# Side-chain substitutions in a minibinder against a STAS/SEC14 domain-containing protein

The target was a STAS/SEC14 domain-containing protein from Flavobacteriaceae.

Target sequence: MGLFHFYDIGNTDVYVFDDFLIKQVKEGAFINDEETELFVEIIKKHFDNKNFAFISNRINSYSVNPLVYTAAEKLPNLVAFAVITVDEKMREISIFENKFHNRPFNTFDNLSDAIYWVSEIIKDKNKTKSSDFLVD

Starting binder sequence: SYAYVVAYLGFQYIKGSLTERQLRRRIRESPASIEELEEVLEHFRGLDSSGFSEEQKRKLRKVIEILEEEIERRKRRQ

Co-folded model of the target and the binder:
């Protein structure tokens, strides 16, 4: 099998790895409700009963419509959110968008650092979840 | 794992979001191990390309070639 599954849901490319996904909105894209539903369905298909992280890759395109985050941000098994951008204005917007969520959030200027960071968060959260199998 | 990064970049090239020059540079400069690059090579060799355009199929073959070349180059430097 491969290292990831790929989905083209119209204006967005989604790369699903074992415990995280990378979302890349195409340049100039406008996200509609149908694509939001498709995105949530992909997440549920692959991460239904395990913790996952969400990486938004904004290096090669800027999305002016961040509404997709709203659906994914409500999922209880989303344990980390990362944004990849080299644009300081986009970084500030991303930070503001995430100030009302009580989840680890960070921004990066490269994919390697983002993947490493979310992987460490997932490892920590899975360790805590494994502890929940121990009866008090 | 650096394998995930390299695999993602290879697919970005296939989709047209990365040029061949950019892909070669990113792979050449990647901190991925030879073993990780071999894992990525097997990923692309096993990839179901039946839904790819002819251009994407050509790019898939190019990704495989680039990975084979880089793995060989690194093995010679060991």
């Amino acid at each position: 099998m491969g290292l990831f599954h790929f989905y083209d849901i119209g204006n967005t490319d989604v790369y699903v790895f074992d415990d995280f996904l990378i979302k890349q909105v195409k340049e100039g894209a406008f996200i509609n409700d149908e694509e939001t539903e498709l995105f949530v369905e992909i997440i549920k298909k692959h991460f239904d009963n395990k913790n996952f992280a969400f990486i938004s890759n904004r290096i090669n395109s800027y999305s002016v419509n961040p509404l997709v985050y709203t659906a994914a941000e409500k999922l209880p098994n989303l344990v980390a959110f990362a944004v990849i951008t080299v644009d300081e204005k986009m970084r500030e917007i991303s930070i503001f968008e995430n100030k009302f969520h009580n989840r680890p959030f960070n921004t990066f200027d490269n994919l390697s650092d983002a993947i490493y960071w979310v992987s460490e968060i997932i490892k920590d959260k899975n360790k805590t979840k494994s502890s929940d199998f121990l009866v008090d | 794992s650096y394998a995930y990064v390299v695999a993602y970049l290879g697919f970005q090239y296939i989709k047209g979001s990365l040029t061949e020059r950019q892909l070669r540079r990113r792979i050449r400069e990647s901190p991925a191990s030879i073993e990780e690059l071999e894992e990525v090579l097997e990923h692309f060799r096993g990839l179901d390309s039946s839904g790819f355009s002819e251009e994407q199929k050509r790019k898939l073959r190019k990704v495989i070639e680039i990975l084979e070349e880089e793995i060989e180059r690194r093995k010679r430097r060991q």

All structures and binding effects described here were predicted by computation, and none were measured.

## Design 1: Phe44→Tyr

With Phe44→Tyr in helix 3, the design was expected to be a much stronger binder than the starting sequence. Phenylalanine had made no lasting contact with the target, whereas tyrosine just reached the target's Phe4. The added hydroxyl may suit a partly exposed site at the edge of the interface, although so light a contact did not explain so large a gain. The substitution was carried forward.

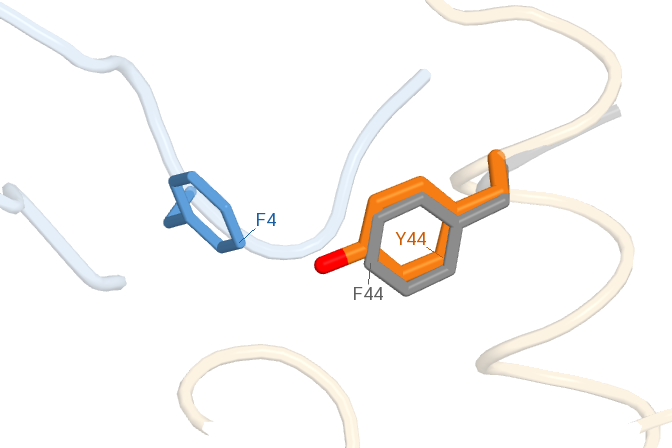
Binder Phe44→Tyr beside target Phe4, with the old side chain in gray, the new one in orange and the target residue in blue. Here and below, any dashes link polar atoms that lie close in one sampled model; the text follows the consensus of the predictions, so the two can differ.

## Design 2: Lys15→Tyr

Lys15→Tyr, in helix 1, was expected to give a much weaker binder than the best design so far. Lysine had rested against the target's Phe6 and formed a salt bridge with its Asp13, while lying near the like charge of its Lys26. With tyrosine, the binder could not be placed reliably on the target. A broad, rigid ring may not fit where a flexible chain did. Lys15 stayed.

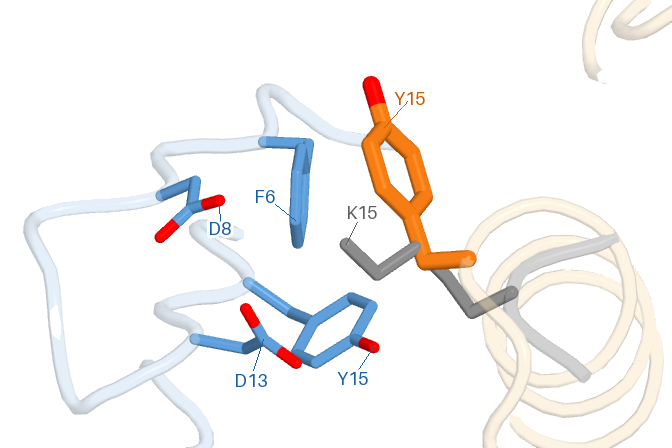
Binder Lys15→Tyr with target Phe6, Asp8, Asp13 and Tyr15.

## Design 3: Leu47→Met

The loop substitution Leu47→Met left the expected binding about the same. Leucine had no persistent partner on the target, and methionine only brushed the target's Phe4. Exchanging similar hydrophobic side chains at the margin of the site apparently mattered little, and Leu47 was kept.

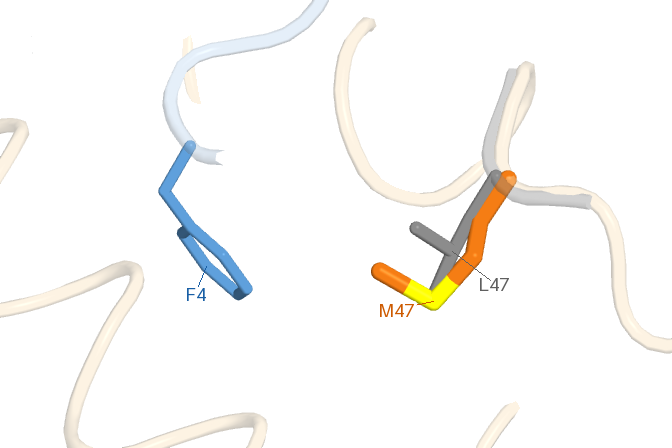
Binder Leu47→Met near target Phe4.

## Design 4: Val40→Leu

A much weaker binder was expected from Val40→Leu in helix 3. Valine had sat against the target's Leu3, but the leucine design yielded no trustworthy arrangement of the complex. Leucine is also hydrophobic, yet it is longer and branches farther from the backbone, so crowding was a plausible cause. The substitution was dropped.

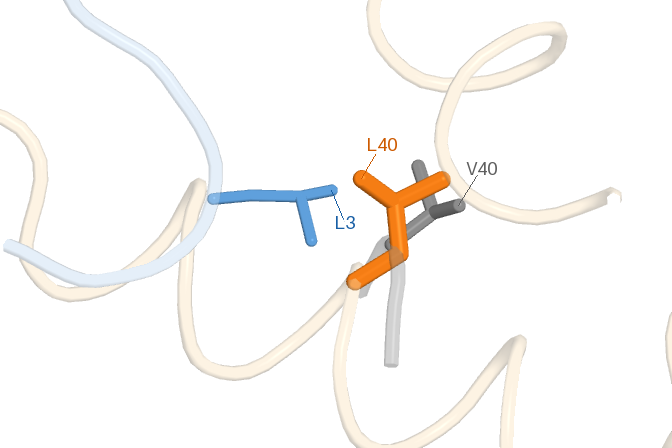
Binder Val40→Leu beside target Leu3.

## Design 5: His43→Phe

The design carrying His43→Phe in helix 3 was expected to be a weaker binder. Histidine had lain against the target's Gly2, Leu3 and Phe4 and formed a hydrogen bond to the backbone of that leucine. Phenylalanine covered the same residues, but its ring has no nitrogen to make the bond, which may account for the loss. The binder's Lys15 also ceased to lie near the target's Lys26, though any relief of repulsion seemed insufficient to compensate. His43 was retained.

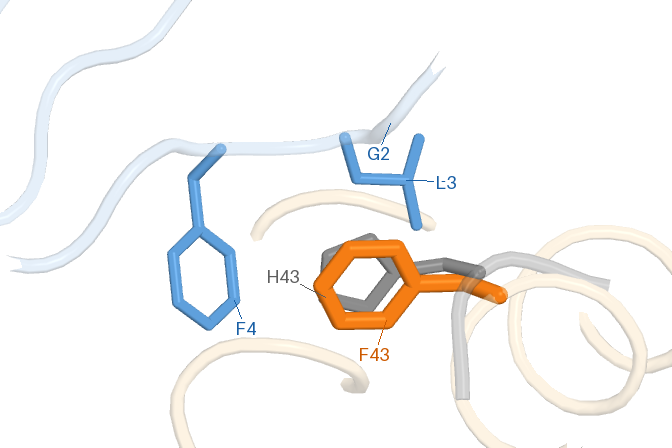
Binder His43→Phe with target Gly2, Leu3 and Phe4.

## Design 6: Tyr8→Leu

Tyr8→Leu, in helix 1, was expected to make a much weaker binder. Tyrosine had fitted among the target's Tyr15, Ile22 and Leu111, with hydrogen bonds to its Gln24 and Asn57. Leucine still met target Tyr15 and Leu111, but traded Ile22 for Phe17 and made neither bond. The binder's Gln12 also lost its hydrogen bonds to target Tyr15 and Gln24. Probably the shorter side chain could not fill the space of an aromatic ring, unsettling its neighbor too. The substitution was set aside.

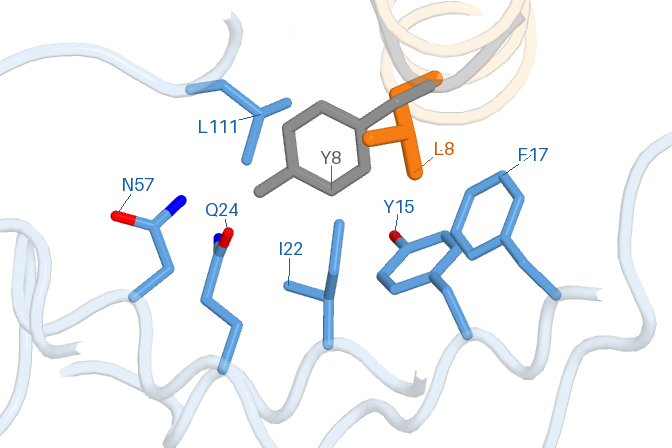
Binder Tyr8→Leu among target Tyr15, Phe17, Ile22, Gln24, Asn57 and Leu111.

## Design 7: His43→Ser

After His43→Ser, the design was expected to be a much weaker binder. Serine preserved the contacts with target Gly2, Leu3 and Phe4, including the backbone hydrogen bond. Elsewhere, the binder's Ala7 and Val40 came away from target Leu3, and its Gln12 lost the bond to target Gln24. Binder Tyr4 gained contact with target Ile115, and binder Tyr44 settled against target Phe4. The hydrogen bond alone thus appeared insufficient, and histidine's bulk may help position this target loop. His43 remained.

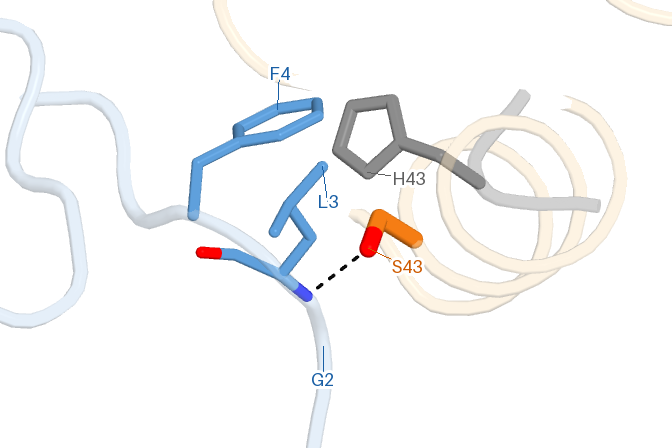
Binder His43→Ser with target Gly2, Leu3 and Phe4.

## Design 8: Phe11→Ile

In helix 1, Phe11→Ile was expected to produce a far weaker binder. Phenylalanine had nestled in an aromatic cluster formed by the target's Phe4, Phe6 and Tyr15. With isoleucine, no dependable binding position emerged. A short, branched side chain probably could not span those rings as a flat aromatic face did. Phe11 was kept.

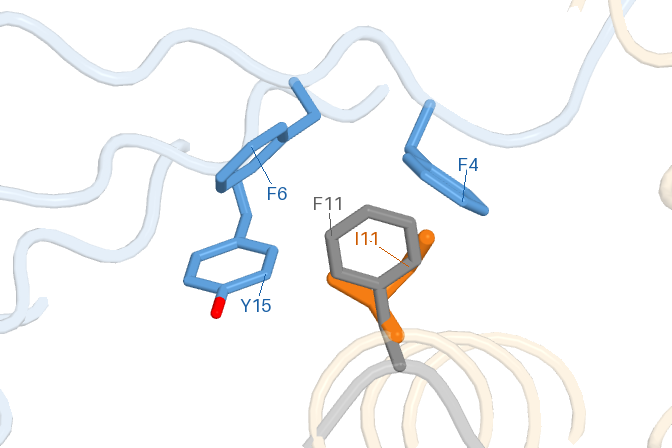
Binder Phe11→Ile among target Phe4, Phe6 and Tyr15.

## Design 9: Val40→Ile

The Val40→Ile design was expected to be a much weaker binder than the best design so far. Isoleucine touched the target's Leu3 just as valine had, while the binder's Tyr4 left that leucine and gained target Ile115. These contacts did not explain the size of the loss. Since both leucine and isoleucine fared badly, position 40 may lack room for even one more carbon. Valine stayed.

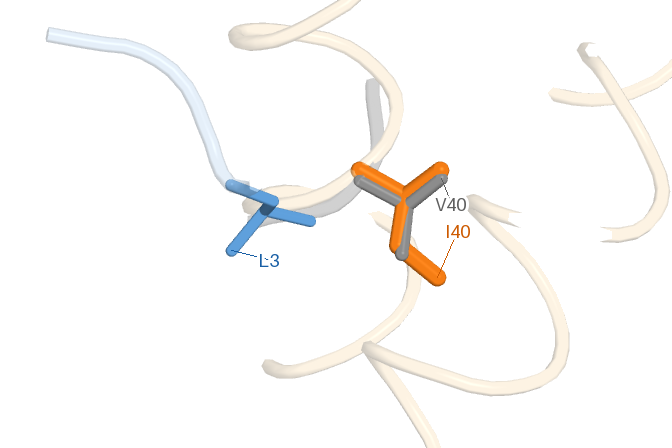
Binder Val40→Ile beside target Leu3.

## Design 10: Ala3→Lys

Ala3→Lys, near the beginning of helix 1, was expected to give a stronger binder. Alanine had only grazed the target's Leu3, whereas lysine lay against it. No salt bridge appeared, so the benefit probably came from lysine's hydrocarbon stem, which can cover a hydrophobic neighbor while its charged tip stays in water.

The binder's Tyr4 and Ala7 gave up their contacts with target Leu3, and Tyr4 reached target Ile115. The same shift of Tyr4 had accompanied a loss in design 9, making it a poor guide to the outcome. Lys3 joined Tyr44 in the best design so far.

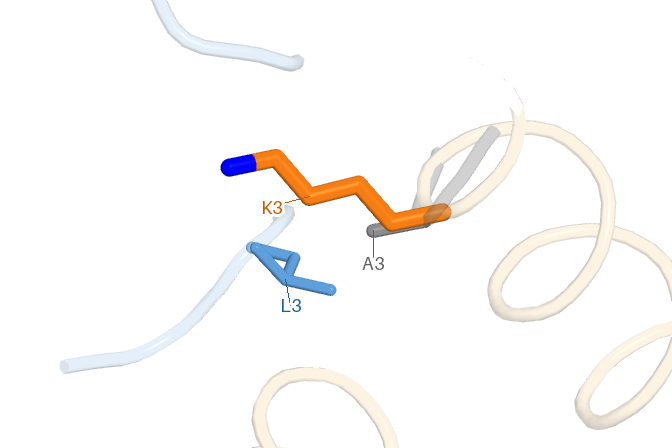
Binder Ala3→Lys beside target Leu3.

## Design 11: Leu47→Met

Leu47→Met was tried again, now alongside Lys3, and the design was expected to be about as strong a binder as the best design so far. As before, methionine skimmed the target's Phe4 where leucine had made no regular contact. That touch seemed to add little, and the substitution was not adopted.

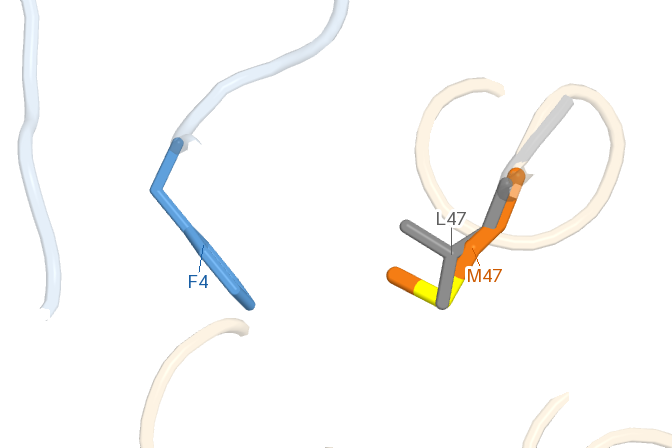
Binder Leu47→Met near target Phe4.

## Design 12: His43→Ile

His43→Ile was expected to leave a much weaker binder. Histidine's contacts with target Gly2, Leu3 and Phe4 gave way to a complex too uncertain to interpret. Isoleucine offers neither a flat ring nor a side-chain hydrogen bond. Together with the phenylalanine and serine designs, this suggested that the position benefits from having both, as histidine does. His43 was preserved.

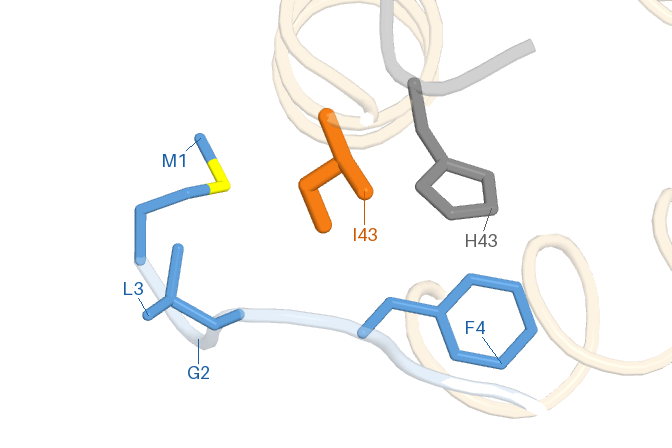
Binder His43→Ile with target Met1, Gly2, Leu3 and Phe4.

## Design 13: Tyr8→Phe

A stronger binder was expected from Tyr8→Phe. The ring kept its place among the target's Tyr15, Ile22 and Leu111, although the hydrogen bonds to target Gln24 and Asn57 disappeared, as did a salt bridge from binder Lys15 to target Asp8. Burying a hydroxyl means stripping water from it, and those hydrogen bonds may not have repaid the cost. Set beside Tyr8→Leu, the result pointed to the aromatic ring as the important feature. Phe8 was carried forward with Lys3 and Tyr44.

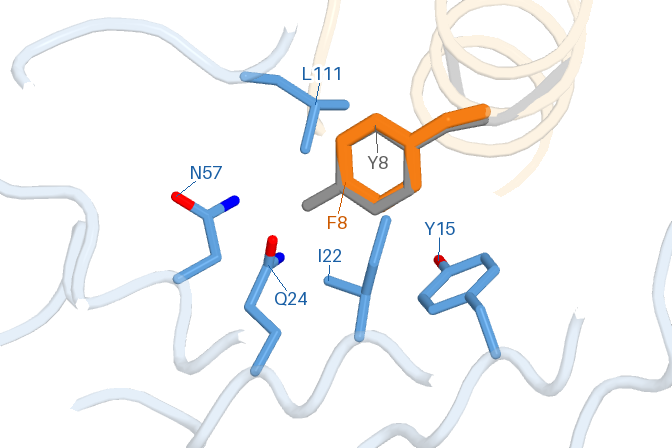
Binder Tyr8→Phe among target Tyr15, Ile22, Gln24, Asn57 and Leu111.

## Design 14: Lys15→Gly

With Lys15→Gly, the design was expected to be a much weaker binder. Removing the side chain ended both the contact with target Phe6 and the salt bridge to target Asp13. Glycine also tends to destabilize helices, so the loss could reflect an uncovered Phe6, a looser helix 1, or both. The substitution was discarded.

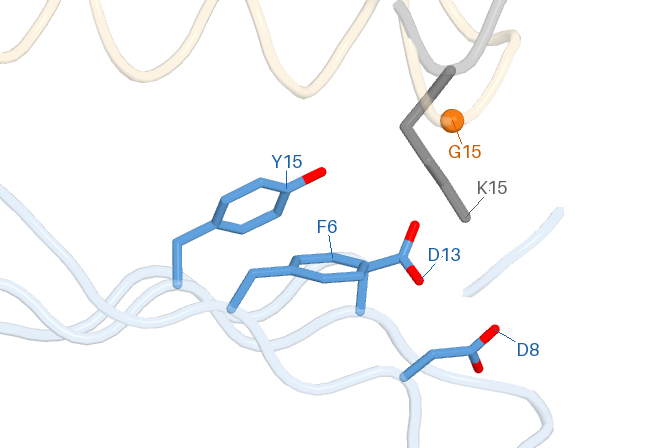
Binder Lys15→Gly with target Phe6, Asp8, Asp13 and Tyr15.

## Design 15: Arg77→Ala

Arg77→Ala, at the end of helix 4, was expected to make the binder neither appreciably stronger nor weaker. Neither side chain engaged the target consistently, which probably explains why removing a large, charged group had so little effect. Arg77 was left in place.

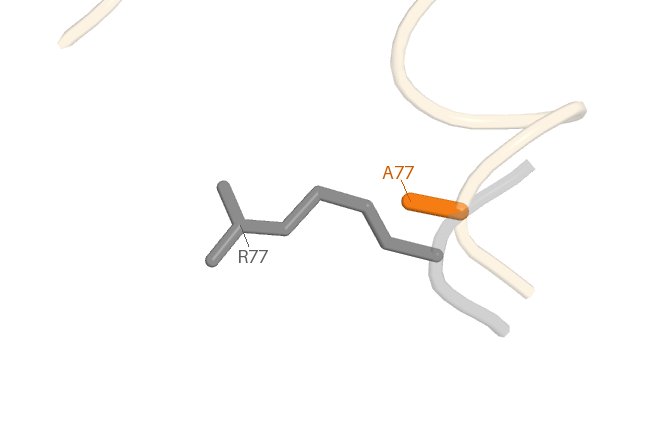
Binder Arg77→Ala, with no target residue near enough to be drawn.

## Design 16: Val63→Ile

A binder of similar strength was expected after Val63→Ile in helix 4. Neither valine nor isoleucine made sustained contact with the target. The same exchange had been costly at position 40, illustrating how the effect of an extra carbon depends on its surroundings. Val63 stayed.

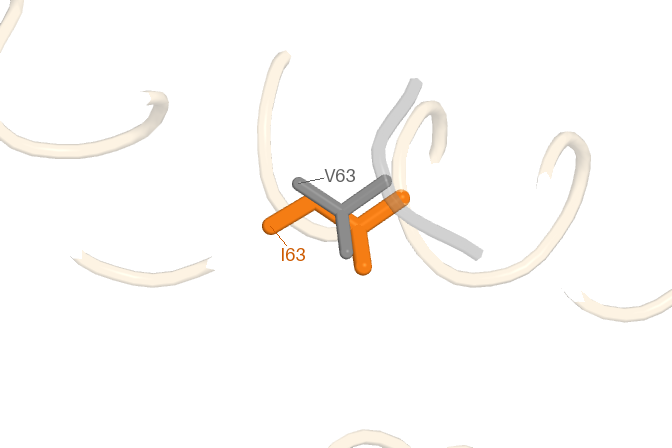
Binder Val63→Ile, with no target residue close enough to show.

## Design 17: Lys15→Leu

The Lys15→Leu design was expected to bind about as strongly as the best design so far. Leucine maintained the contact with target Phe6 but could not form the salt bridge to target Asp13. Given the tyrosine and glycine results, an aliphatic chain of suitable size against Phe6 seemed more important than charge, although leucine's greater hydrophobicity may have offset the missing bridge. Lys15 was retained.

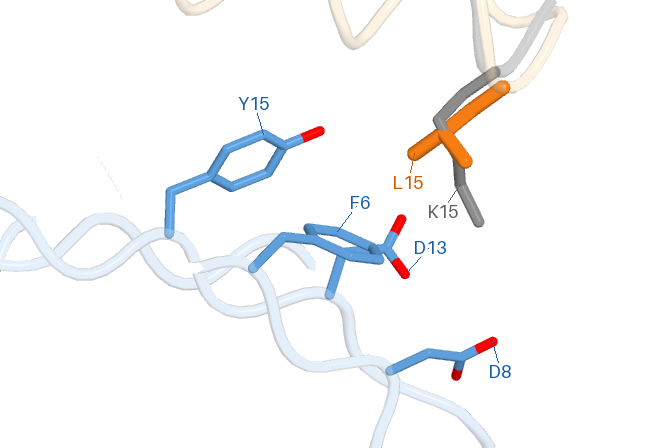
Binder Lys15→Leu with target Phe6, Asp8, Asp13 and Tyr15.

## Design 18: Ala7→Met

Ala7→Met, in helix 1, was expected to yield a much weaker binder. Alanine had sat against the target's Phe4. Methionine reached both Phe4 and Leu3 on the target, but the binder's Val40 lost its hold on that leucine. The longer side chain may have wedged the target loop away from helix 3, disrupting more than it added. Ala7 was kept.

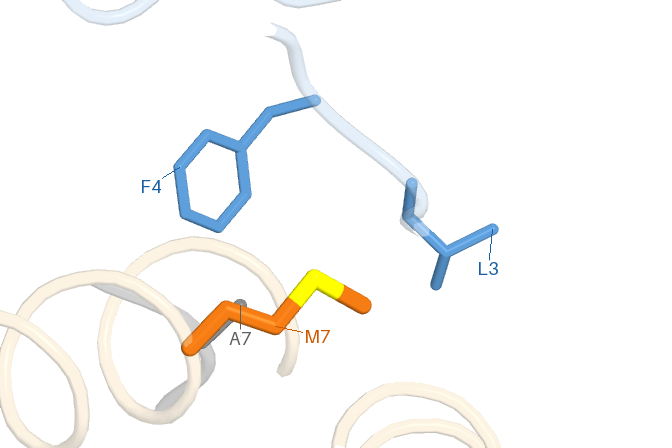
Binder Ala7→Met with target Leu3 and Phe4.

## The best design overall

Design 13, combining Ala3→Lys, Tyr8→Phe and Phe44→Tyr, was the best overall. It was expected to be a much stronger binder than the starting sequence, and its interface was predicted with confidence.

Final binder sequence: SYKYVVAFLGFQYIKGSLTERQLRRRIRESPASIEELEEVLEHYRGLDSSGFSEEQKRKLRKVIEILEEEIERRKRRQ

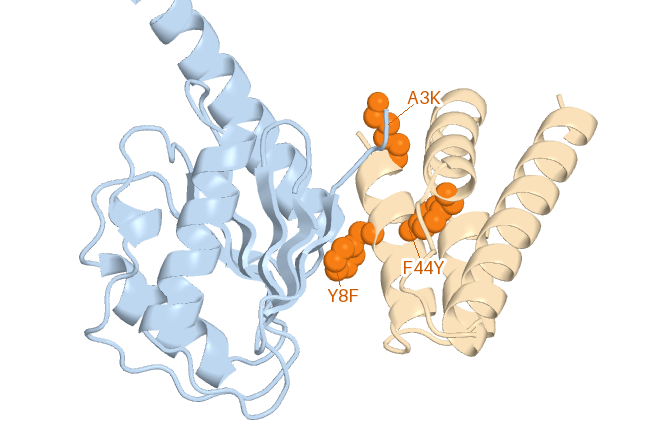
The whole final complex, with the target in pale blue, the binder in pale orange and the substituted binder side chains Lys3, Phe8 and Tyr44 as orange spheres.

## What this target wants from a binder

The predictions favored aromatic rings at the center of binder helix 1: Phe8 against target Tyr15, Ile22 and Leu111, and Phe11 among target Phe4, Phe6 and Tyr15. At binder position 15, either lysine or leucine served to cover target Phe6. Binder Tyr4 and Val5 extended the contact surface, and binder Gln12 hydrogen-bonded to target Tyr15 and Gln24, but these positions were never varied.

Around the target's Gly2–Phe4 loop, the predictions favored a close fit from the binder: a long stem at Lys3, small side chains at Ala7 and Val40, and a hydrogen-bonding ring at His43. They also strongly preferred tyrosine to phenylalanine at position 44, for reasons the contacts left unclear.

They disfavored enlarging binder positions 7 or 40, replacing the rings at 8 or 11 with branched aliphatic chains, exchanging His43 for any of the residues tried, and placing glycine or tyrosine at 15. The substitutions at binder positions 47, 63 and 77, on the fringe of the interface or outside it, made little predicted difference.